# An antibody against an M15 family peptidase

A phenylalanine sits in a surface loop of the target, an M15 family peptidase from Eubacteriales, offering an aromatic ring amid polar side chains and exposed backbone. The binder in this study was an antibody Fv modelled against that surface.

Target sequence: MVSVEIPVWRLRNGQKVAGTAHVQVLSSIANDVKEIFTEIYNGPEQFPIESVGGYNWRSNGLGSNHSSGTAIDINPDANPQIDVDSTTVLVGNKWEPGVNPYSIGRDSDVVKAFGKHGWNWGAGFSRADMMHFDY

Starting antibody: VH: QVQLVQSGAEVKKPGSSVKVSCKAFGGDSDISQISWVRQAPGQGLEWMGRIILVSGRTNYAQKFQGRVTLIADKSTNTAYMELSSLRSEDTAVYYCAGVEELYYVNAISIWGQGTMVTVSS VL: DIQMTQSPSSLSASVGDRVTITCRASQGVNNYLAWYQQKPEKAPKSLIYAANNLHSGVPSRFSGSGSGTDFTLTISSLQPEDFATYYCQQSRSRVWTFGGGTKVEIK

Co-folded model of the target and the binder:
């Protein structure tokens, strides 16, 4: 595992402020991760990232992509895990893209950057996991 | 709509290599990945590997690891599949198959016309 | 690698029949399951992505269902142009795999 320094926008008093964050990932994908977050940072949305986690950040103890360093969660509080009924929030808070600036929209710079690099977004899971991207 | 056009049929001797091209034409859709899928006469579809076009990163089926090389040339919108140490069992139609950029799904949406590769002495 | 098992391997049906094809994954693939149609000497055509979404231009008589390990392709009323071989494929893992195919023949 390696720690990758990534550029981020933070939202402070309604203003976008440049910053950095670190995420632990499998060393073989570290360059892709740096490129992905650089693309998000440079995108027209200037999507704010308040929380980002990789290796063991959301460990379930059962060989998840987080436990292998091939998964990343972004802004968990605004990007919930939703039950198979498509309405019940299991983890996090209501998903409100376009209203909550931390919620990841389907047409967002975040989804485009991860998709371009061949990552899966957890929105396609049976229990949708709106924060989650894996490789 | 985008089209994937492959190079023409090839006849090869055992032990040689083949390089099949797959060029993207037309449409405004971005292709994010190219998979290569082969089909021996009378057989099913067999996934060989894929290449992520932005990074050049590849994933190969274990069966082909060490014999297949996938390459992309962004300047010409062309992907290549090279298969080495050819045997008669490699006689097949080889397809390139594209993932158009979709938000959250790695799904093939466009297929090339196929390239027949015949390996015979 | 995730194994994909299709059944039946072939079936005979008449125009107007309801046809059901199943696909089982050796481990969970969530909704990352696609279906393809292939006619003899033609490239495959993409039918369904993400288990139950029709690709553009695919007739509504085709439908997909299932999640996790067990998936079904249904043709509600078979048409003459539907005689083909159908393949499922998972894209959950980095190494993708096809099912063995189901040949739908005219009775």
């Amino acid at each position: 595992m390696v720690s990758v320094e990534i550029p981020v926008w933070r939202l402070r008093n309604g203003q976008k402020v440049a910053g950095t964050a670190h995420v632990q990932v499998l060393s073989s994908i570290a360059n892709d991760v740096k490129e992905i977050f650089t693309e998000i940072y440079n995108g027209p949305e200037q999507f704010p990232i308040e929380s980002v986690g990789g290796y063991n950040w959301r460990s379930n103890g059962l060989g998840s992509n987080h436990s292998s360093g091939t998964a990343i969660d972004i802004n968990p509080d605004a990007n919930p895990q939703i039950d198979v009924d498509s309405t019940t929030v299991l983890v996090g808070n209501k998903w409100e893209p376009g209203v909550n600036p931390y919620s990841i929209g389907r047409d967002s710079d975040v989804v485009k950057a991860f998709g371009k690099h061949g990552w899966n977004w957890g929105a396609g899971f049976s229990r949708a996991d709106m924060m989650h991207f894996d490789y | 709509q985008v089209q994937l056009v492959q190079s023409g049929a090839e006849v090869k001797k055992p032990g040689s290599s083949v390089k099949v091209s797959c060029k993207a034409f037309g449409g405004d859709s971005d292709i994010s990945q190219i998979s290569w899928v082969r089909q021996a006469p009378g057989q099913g579809l067999e996934w060989m590997g894929r290449i992520i076009l932005v990074s050049g990163r590849t994933n190969y089926a274990q069966k082909f690891q060490g014999r297949v090389t996938l390459i992309a040339d962004k300047s010409t919108n062309t992907a290549y599949m090279e298969l080495s140490s050819l045997r008669s069992e490699d006689t097949a139609v080889y397809y390139c198959a594209g993932v158009e950029e979709l938000y959250y799904v790695n799904a093939i949406s466009i297929w090339g016309q196929g390239t027949m590769v015949t390996v015979s002495s | 690698d995730i194994q994909m098992t299709q059944s039946p391997s072939s079936l005979s049906a008449s125009v107007g029949d309801r046809v059901t094809i199943t696909c089982r994954a050796s481990q969970g693939v969530n909704n990352y399951l696609a279906w393809y149609q292939q006619k003899p000497e033609k490239a495959p055509k993409s039918l369904i992505y993400a288990a139950n979404n029709l690709h553009s231009g695919v007739p509504s008589r085709f439908s997909g269902s299932g999640s996790g390990t067990d998936f079904t392709l249904t043709i509600s009323s078979l048409q003459p142009e539907d005689f083909a071989t159908y393949y499922c494929q998972q894209s959950r893992s980095r190494v993708w795999t096809f099912g063995g195919g189901t040949k739908v023949e005219i009775k």

Every structure and binding effect described here was predicted by computer, and none was measured in a laboratory. Antibody residues are marked HC (heavy chain) or LC (light chain) and numbered sequentially along each chain, while unmarked residues belong to the target. Each round was built on and compared with the parent, the best design up to that point.

## The Phe125 loop

In round 1, LC tyrosine 32 to phenylalanine ranked far higher and became the parent. The ring lost a hydrogen bond to the Trp121 backbone but stayed against Asn120 and Phe125 and added Gly124. New hydrogen bonds joined the LC backbone to Gly124 and Asn120, suggesting that removing the hydroxyl let the neighbouring loops fit more closely.

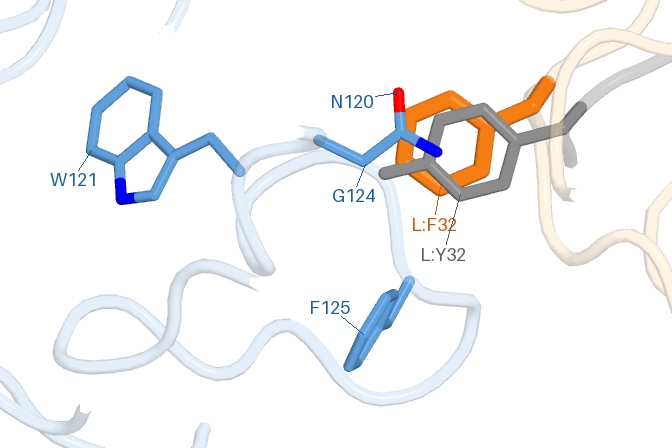
LC tyrosine 32 to phenylalanine, old side chain gray and new orange, with target Asn120, Trp121, Gly124 and Phe125 in blue. Dashes in these pictures mark polar contacts in a single prediction; the text goes by what most predictions agree on, which may be fewer bonds.

## Charged residues around the heavy chain

Round 2 combined HC arginine 57 to lysine, HC tyrosine 104 to glutamate and LC arginine 94 to alanine, and ranked far lower. Both arginines had contacted Tyr135, and HC Arg57 had formed a salt bridge with Asp32, whereas HC Tyr104 only grazed Val111. The variant could not be placed reliably, leaving its contacts unknown.

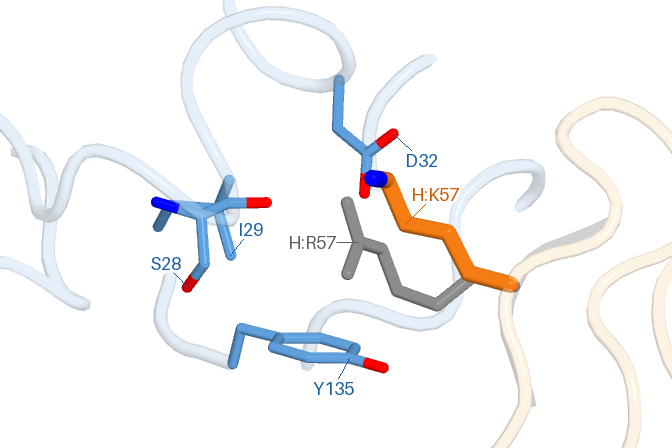
HC arginine 57 to lysine, overlaid on the parent's pose near Ser28, Asp32 and Tyr135.

HC tyrosine 104 to lysine, in round 3, was predicted to be tolerated, ranking about level with the parent, which was kept. A marginal contact with Val111 gave way to a salt bridge with Asp107, whose benefit may have been cancelled by the cost of shedding water.

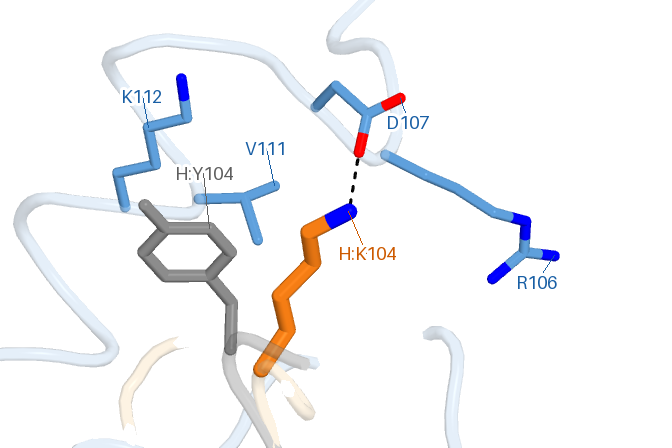
HC tyrosine 104 to lysine near Asp107 and Val111.

Round 4 changed HC arginine 50 to glutamate, HC arginine 57 to glutamate and HC glutamate 101 to aspartate, and was predicted to be severely damaging. No dependable pose emerged. Of the original residues, only HC Arg57 had made substantial contacts, and reversing its charge beside Asp32 plausibly caused repulsion.

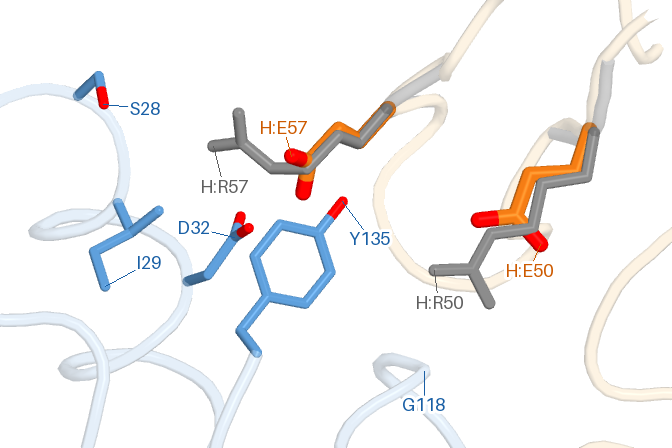
HC arginines 50 and 57 to glutamate, overlaid on the parent's pose near Asp32, Gly118 and Tyr135.

## The surfaces of Phe125 and His117

In round 5, LC asparagine 30 to aspartate ranked better and was carried forward. Both side chains lay against Phe125 and hydrogen-bonded to the Ser126 backbone, so the contacts did not explain the gain.

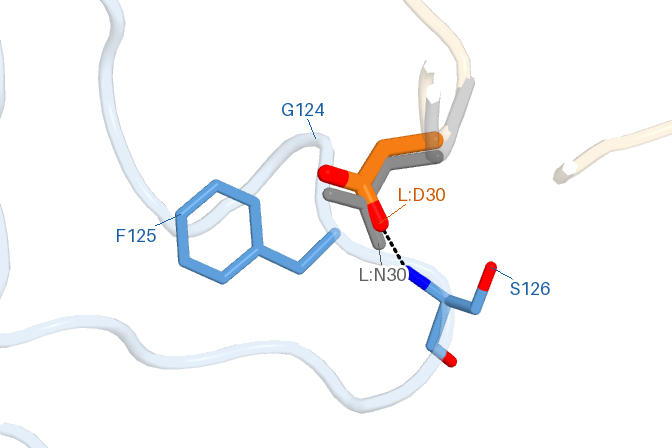
LC asparagine 30 to aspartate beside Phe125 and Ser126.

HC valine 54 to tyrosine, in round 6, was expected to reduce affinity sharply. Either residue rested on Lys116 and His117. The larger ring found no new partner and may have been too bulky for this helical surface.

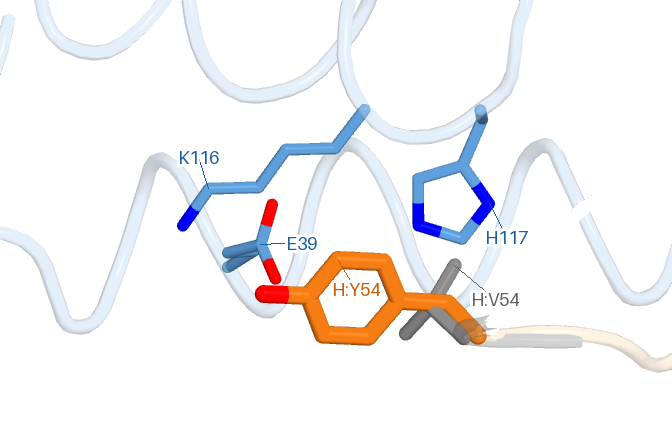
HC valine 54 to tyrosine beside Lys116 and His117.

Round 7, LC phenylalanine 32 to aspartate, ranked far worse. Packing against Asn120, Gly124 and Phe125 dwindled to a faint contact with Asn120, and neighbouring hydrogen bonds to Gly124 and Ser126 disappeared. A short, charged side chain apparently could not replace the ring's broad nonpolar face.

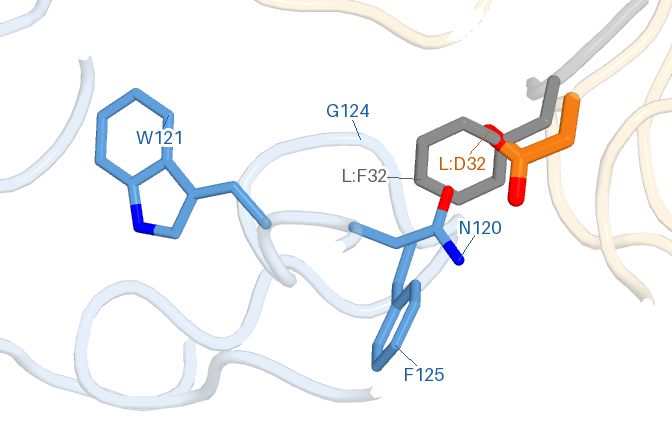
LC phenylalanine 32 to aspartate among Asn120, Gly124 and Phe125.

## The polar contacts of Asn120 and Tyr135

In round 8, HC arginine 50 to tyrosine, HC asparagine 59 to isoleucine and LC arginine 94 to valine were together expected to hurt greatly. HC position 50 remained peripheral, while the other two lost their hydrogen bonds to Tyr135, which aliphatic side chains cannot supply. HC Asn106 also lost its bond to Asn120.

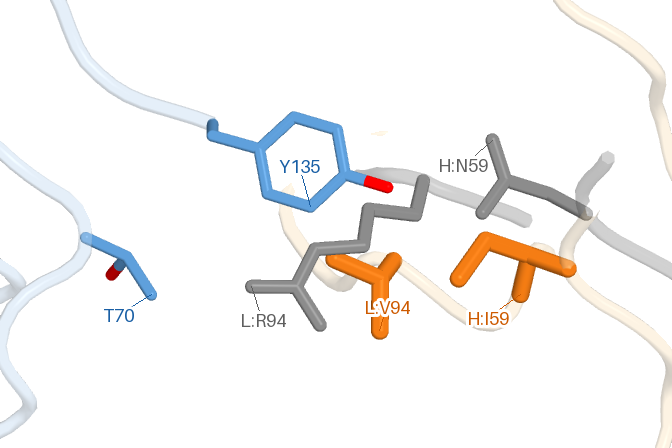
LC arginine 94 to valine and HC asparagine 59 to isoleucine near Thr70 and Tyr135.

Round 9 brought HC serine 55 to asparagine, HC asparagine 106 to serine and LC arginine 92 to isoleucine, and ranked much lower. HC position 55 stayed marginal, and HC Ser106 made neither of the earlier bonds to Gly118 and Asn120. LC Ile92 kept a backbone bond to Asn120 but gave up Phe125 packing and the Asp134 salt bridge. Any of these losses could have contributed.

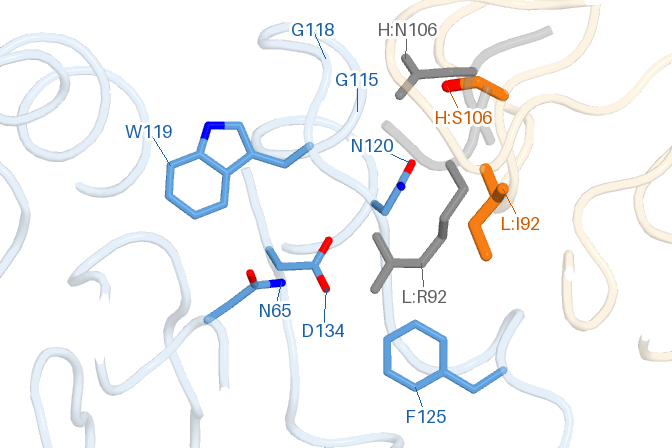
LC arginine 92 to isoleucine and HC asparagine 106 to serine near Gly118, Asn120, Phe125 and Asp134.

HC serine 55 to histidine, LC phenylalanine 32 to tyrosine and LC serine 91 to glycine, in round 10, were predicted to be highly damaging. The histidine bonded to Asp32 and the tyrosine to the Trp121 backbone. However, LC Gly91 lost the bond to Asn120, and HC bonds to Ser28, Gly118 and Tyr135 vanished.

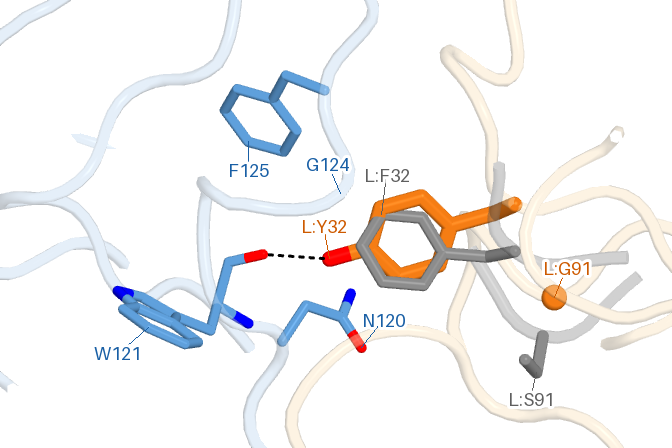
LC phenylalanine 32 to tyrosine and LC serine 91 to glycine near Asn120, Trp121 and Phe125.

Round 11 joined LC asparagine 31 to glycine, LC phenylalanine 32 to tyrosine and LC arginine 92 to tyrosine, and ranked lower. The antibody shifted, with LC Tyr32 bonding to Asp134 and LC Tyr92 to Ser64. These links apparently did not repay the loss of the Asp134 salt bridge and the backbone bonds to Gly124 and Asn120.

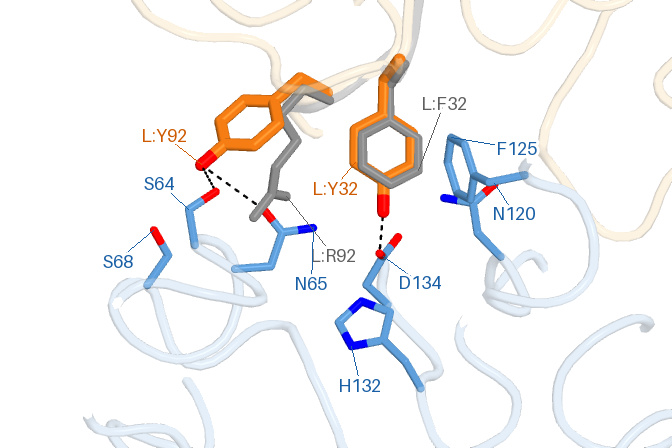
LC phenylalanine 32 and LC arginine 92 to tyrosine near Ser64, Phe125 and Asp134, with the parent overlaid on the new pose.

## The rim from Asp32 to Tyr135

In round 12, HC serine 55 to asparagine alone was expected to reduce affinity. The amide hydrogen-bonded to Asp32 and Glu35, which serine had scarcely reached, but HC Arg57 lost its salt bridge to Asp32. The new bonds may have displaced a more valuable interaction.

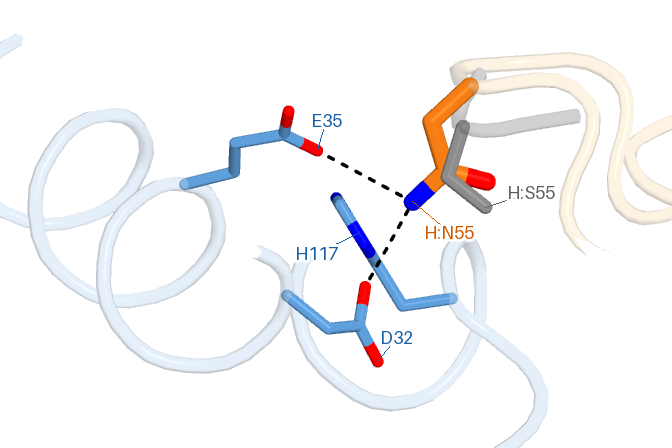
HC serine 55 to asparagine beside Asp32 and Glu35.

LC arginine 94 to methionine ranked worse in round 13. Methionine preserved the packing against Tyr135 but not the hydrogen bond to its backbone, suggesting that arginine's polar tip mattered.

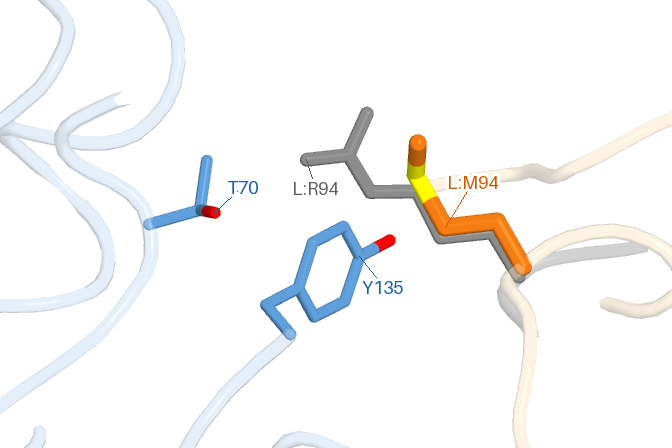
LC arginine 94 to methionine near Thr70 and Tyr135.

Round 14 combined HC arginine 57 to lysine, HC asparagine 59 to valine and HC tyrosine 104 to valine, and was expected to hurt. Lysine maintained the links to Ser28 and Asp32, and HC Val104 met Val111. Tyr135, however, lost both the arginine's packing and the asparagine's hydrogen bond, a likely source of the decline.

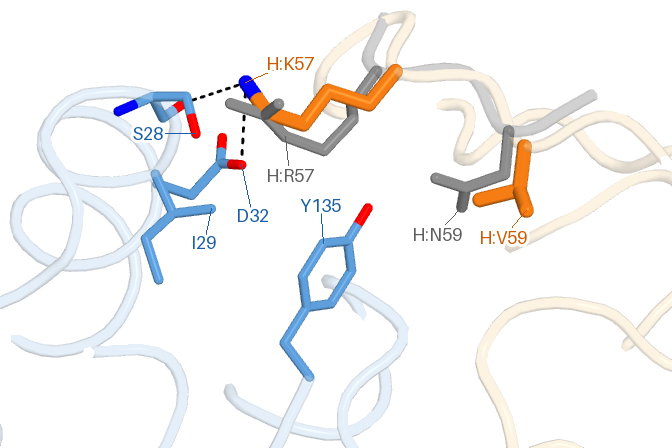
HC arginine 57 to lysine and HC asparagine 59 to valine near Ser28, Asp32 and Tyr135.

## The helix leading to Gly118

In round 15, HC arginine 57 to lysine, HC asparagine 106 to tyrosine and LC arginine 92 to serine ranked far worse. The antibody moved, bringing the lysine to Gly118 and the tyrosine to Gly115 and Trp119. The salt bridges to Asp32 and Asp134 were both lost, though no single substitution could be blamed.

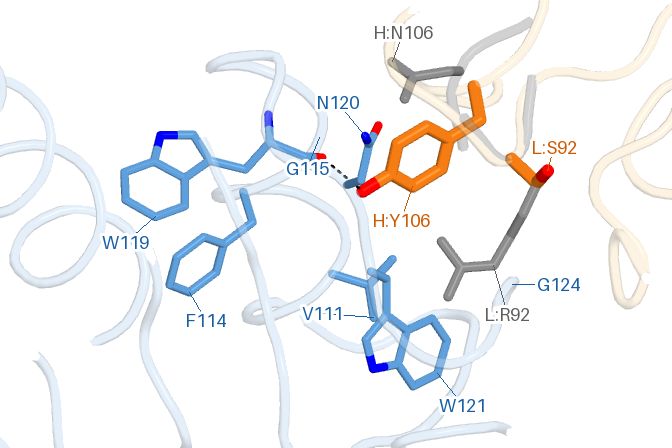
HC asparagine 106 to tyrosine and LC arginine 92 to serine near Gly115, Trp119 and Asn120, with the parent overlaid on the new pose.

HC isoleucine 52 to glutamine, in round 16, was predicted to be damaging. Glutamine stayed against His117 and bonded to the Gly118 backbone but no longer reached Tyr135. A nonpolar side chain probably suited the space between the two rings better.

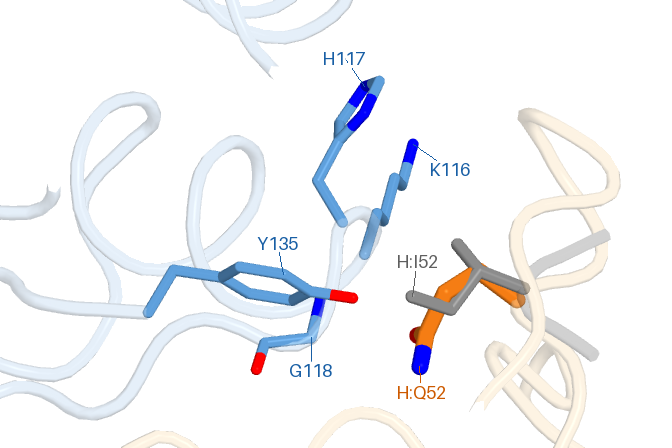
HC isoleucine 52 to glutamine among His117, Gly118 and Tyr135.

Round 17 introduced HC glutamate 101 to leucine, HC tyrosine 103 to glycine and LC asparagine 31 to lysine, a set that was expected to enhance affinity and became the parent. Where glutamate had only brushed Lys116, leucine lay against Val111, Lys112 and Gly115. HC Gly103 made little contact, and LC Lys31 retained the backbone bond to Gly124. HC Tyr104 settled against Arg106, Trp121 and Ala123, while HC Asn106 lost its bonds to Gly118 and Asn120. Broader packing may have outweighed that loss, but the substitutions were not tested separately.

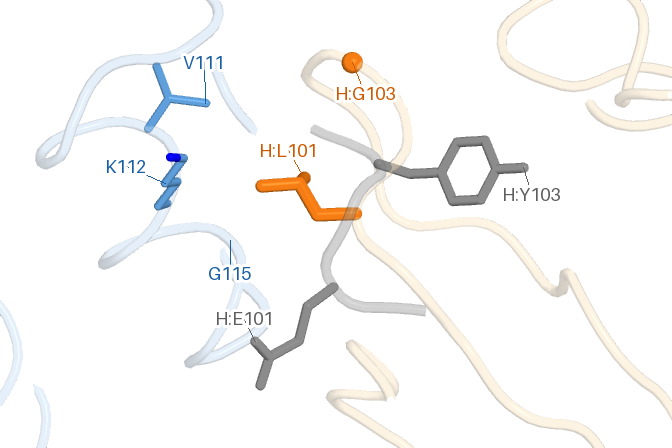
HC glutamate 101 to leucine and HC tyrosine 103 to glycine near Val111, Lys112 and Gly115, with the earlier parent overlaid on the new pose.

## The interface as a whole

The round 17 design was the best overall and ranked far higher than the starting antibody, with a confidently predicted interface. It carried LC Asp30, LC Lys31, LC Phe32, HC Leu101 and HC Gly103.

Final antibody: VH: QVQLVQSGAEVKKPGSSVKVSCKAFGGDSDISQISWVRQAPGQGLEWMGRIILVSGRTNYAQKFQGRVTLIADKSTNTAYMELSSLRSEDTAVYYCAGVELLGYVNAISIWGQGTMVTVSS VL: DIQMTQSPSSLSASVGDRVTITCRASQGVDKFLAWYQQKPEKAPKSLIYAANNLHSGVPSRFSGSGSGTDFTLTISSLQPEDFATYYCQQSRSRVWTFGGGTKVEIK

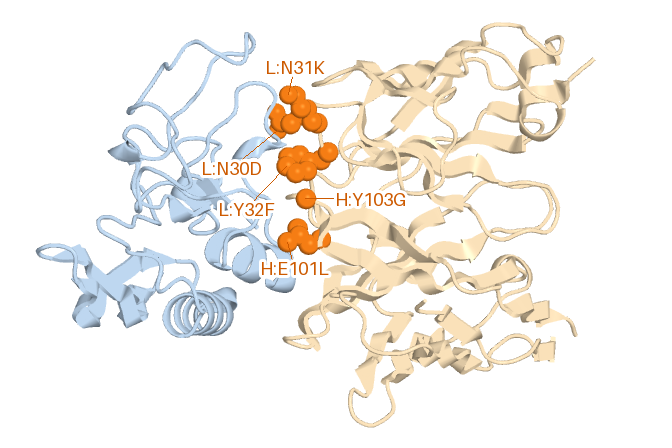
The final complex, target pale blue and antibody pale orange, with side chains that differ from the start as orange spheres.

The predictions favored phenylalanine at LC 32 against Asn120, Gly124 and Phe125, with aspartate nearby at LC 30. They favored keeping arginines at HC 57 and LC 92 opposite Asp32 and Asp134, and hydrogen-bonding partners for Tyr135 in HC Asn59 and LC Arg94. Along the helix from Val111 to His117, they preferred aliphatic side chains: HC Ile52, HC Val54 and, as part of a combined change, HC Leu101.

They disfavored aspartate at LC 32, a bulky ring at HC 54, an amide at HC 52, and combinations that made the HC arginines acidic. New hydrogen bonds at the rim tended to rank poorly when they came at the expense of an existing salt bridge or a contact with Tyr135.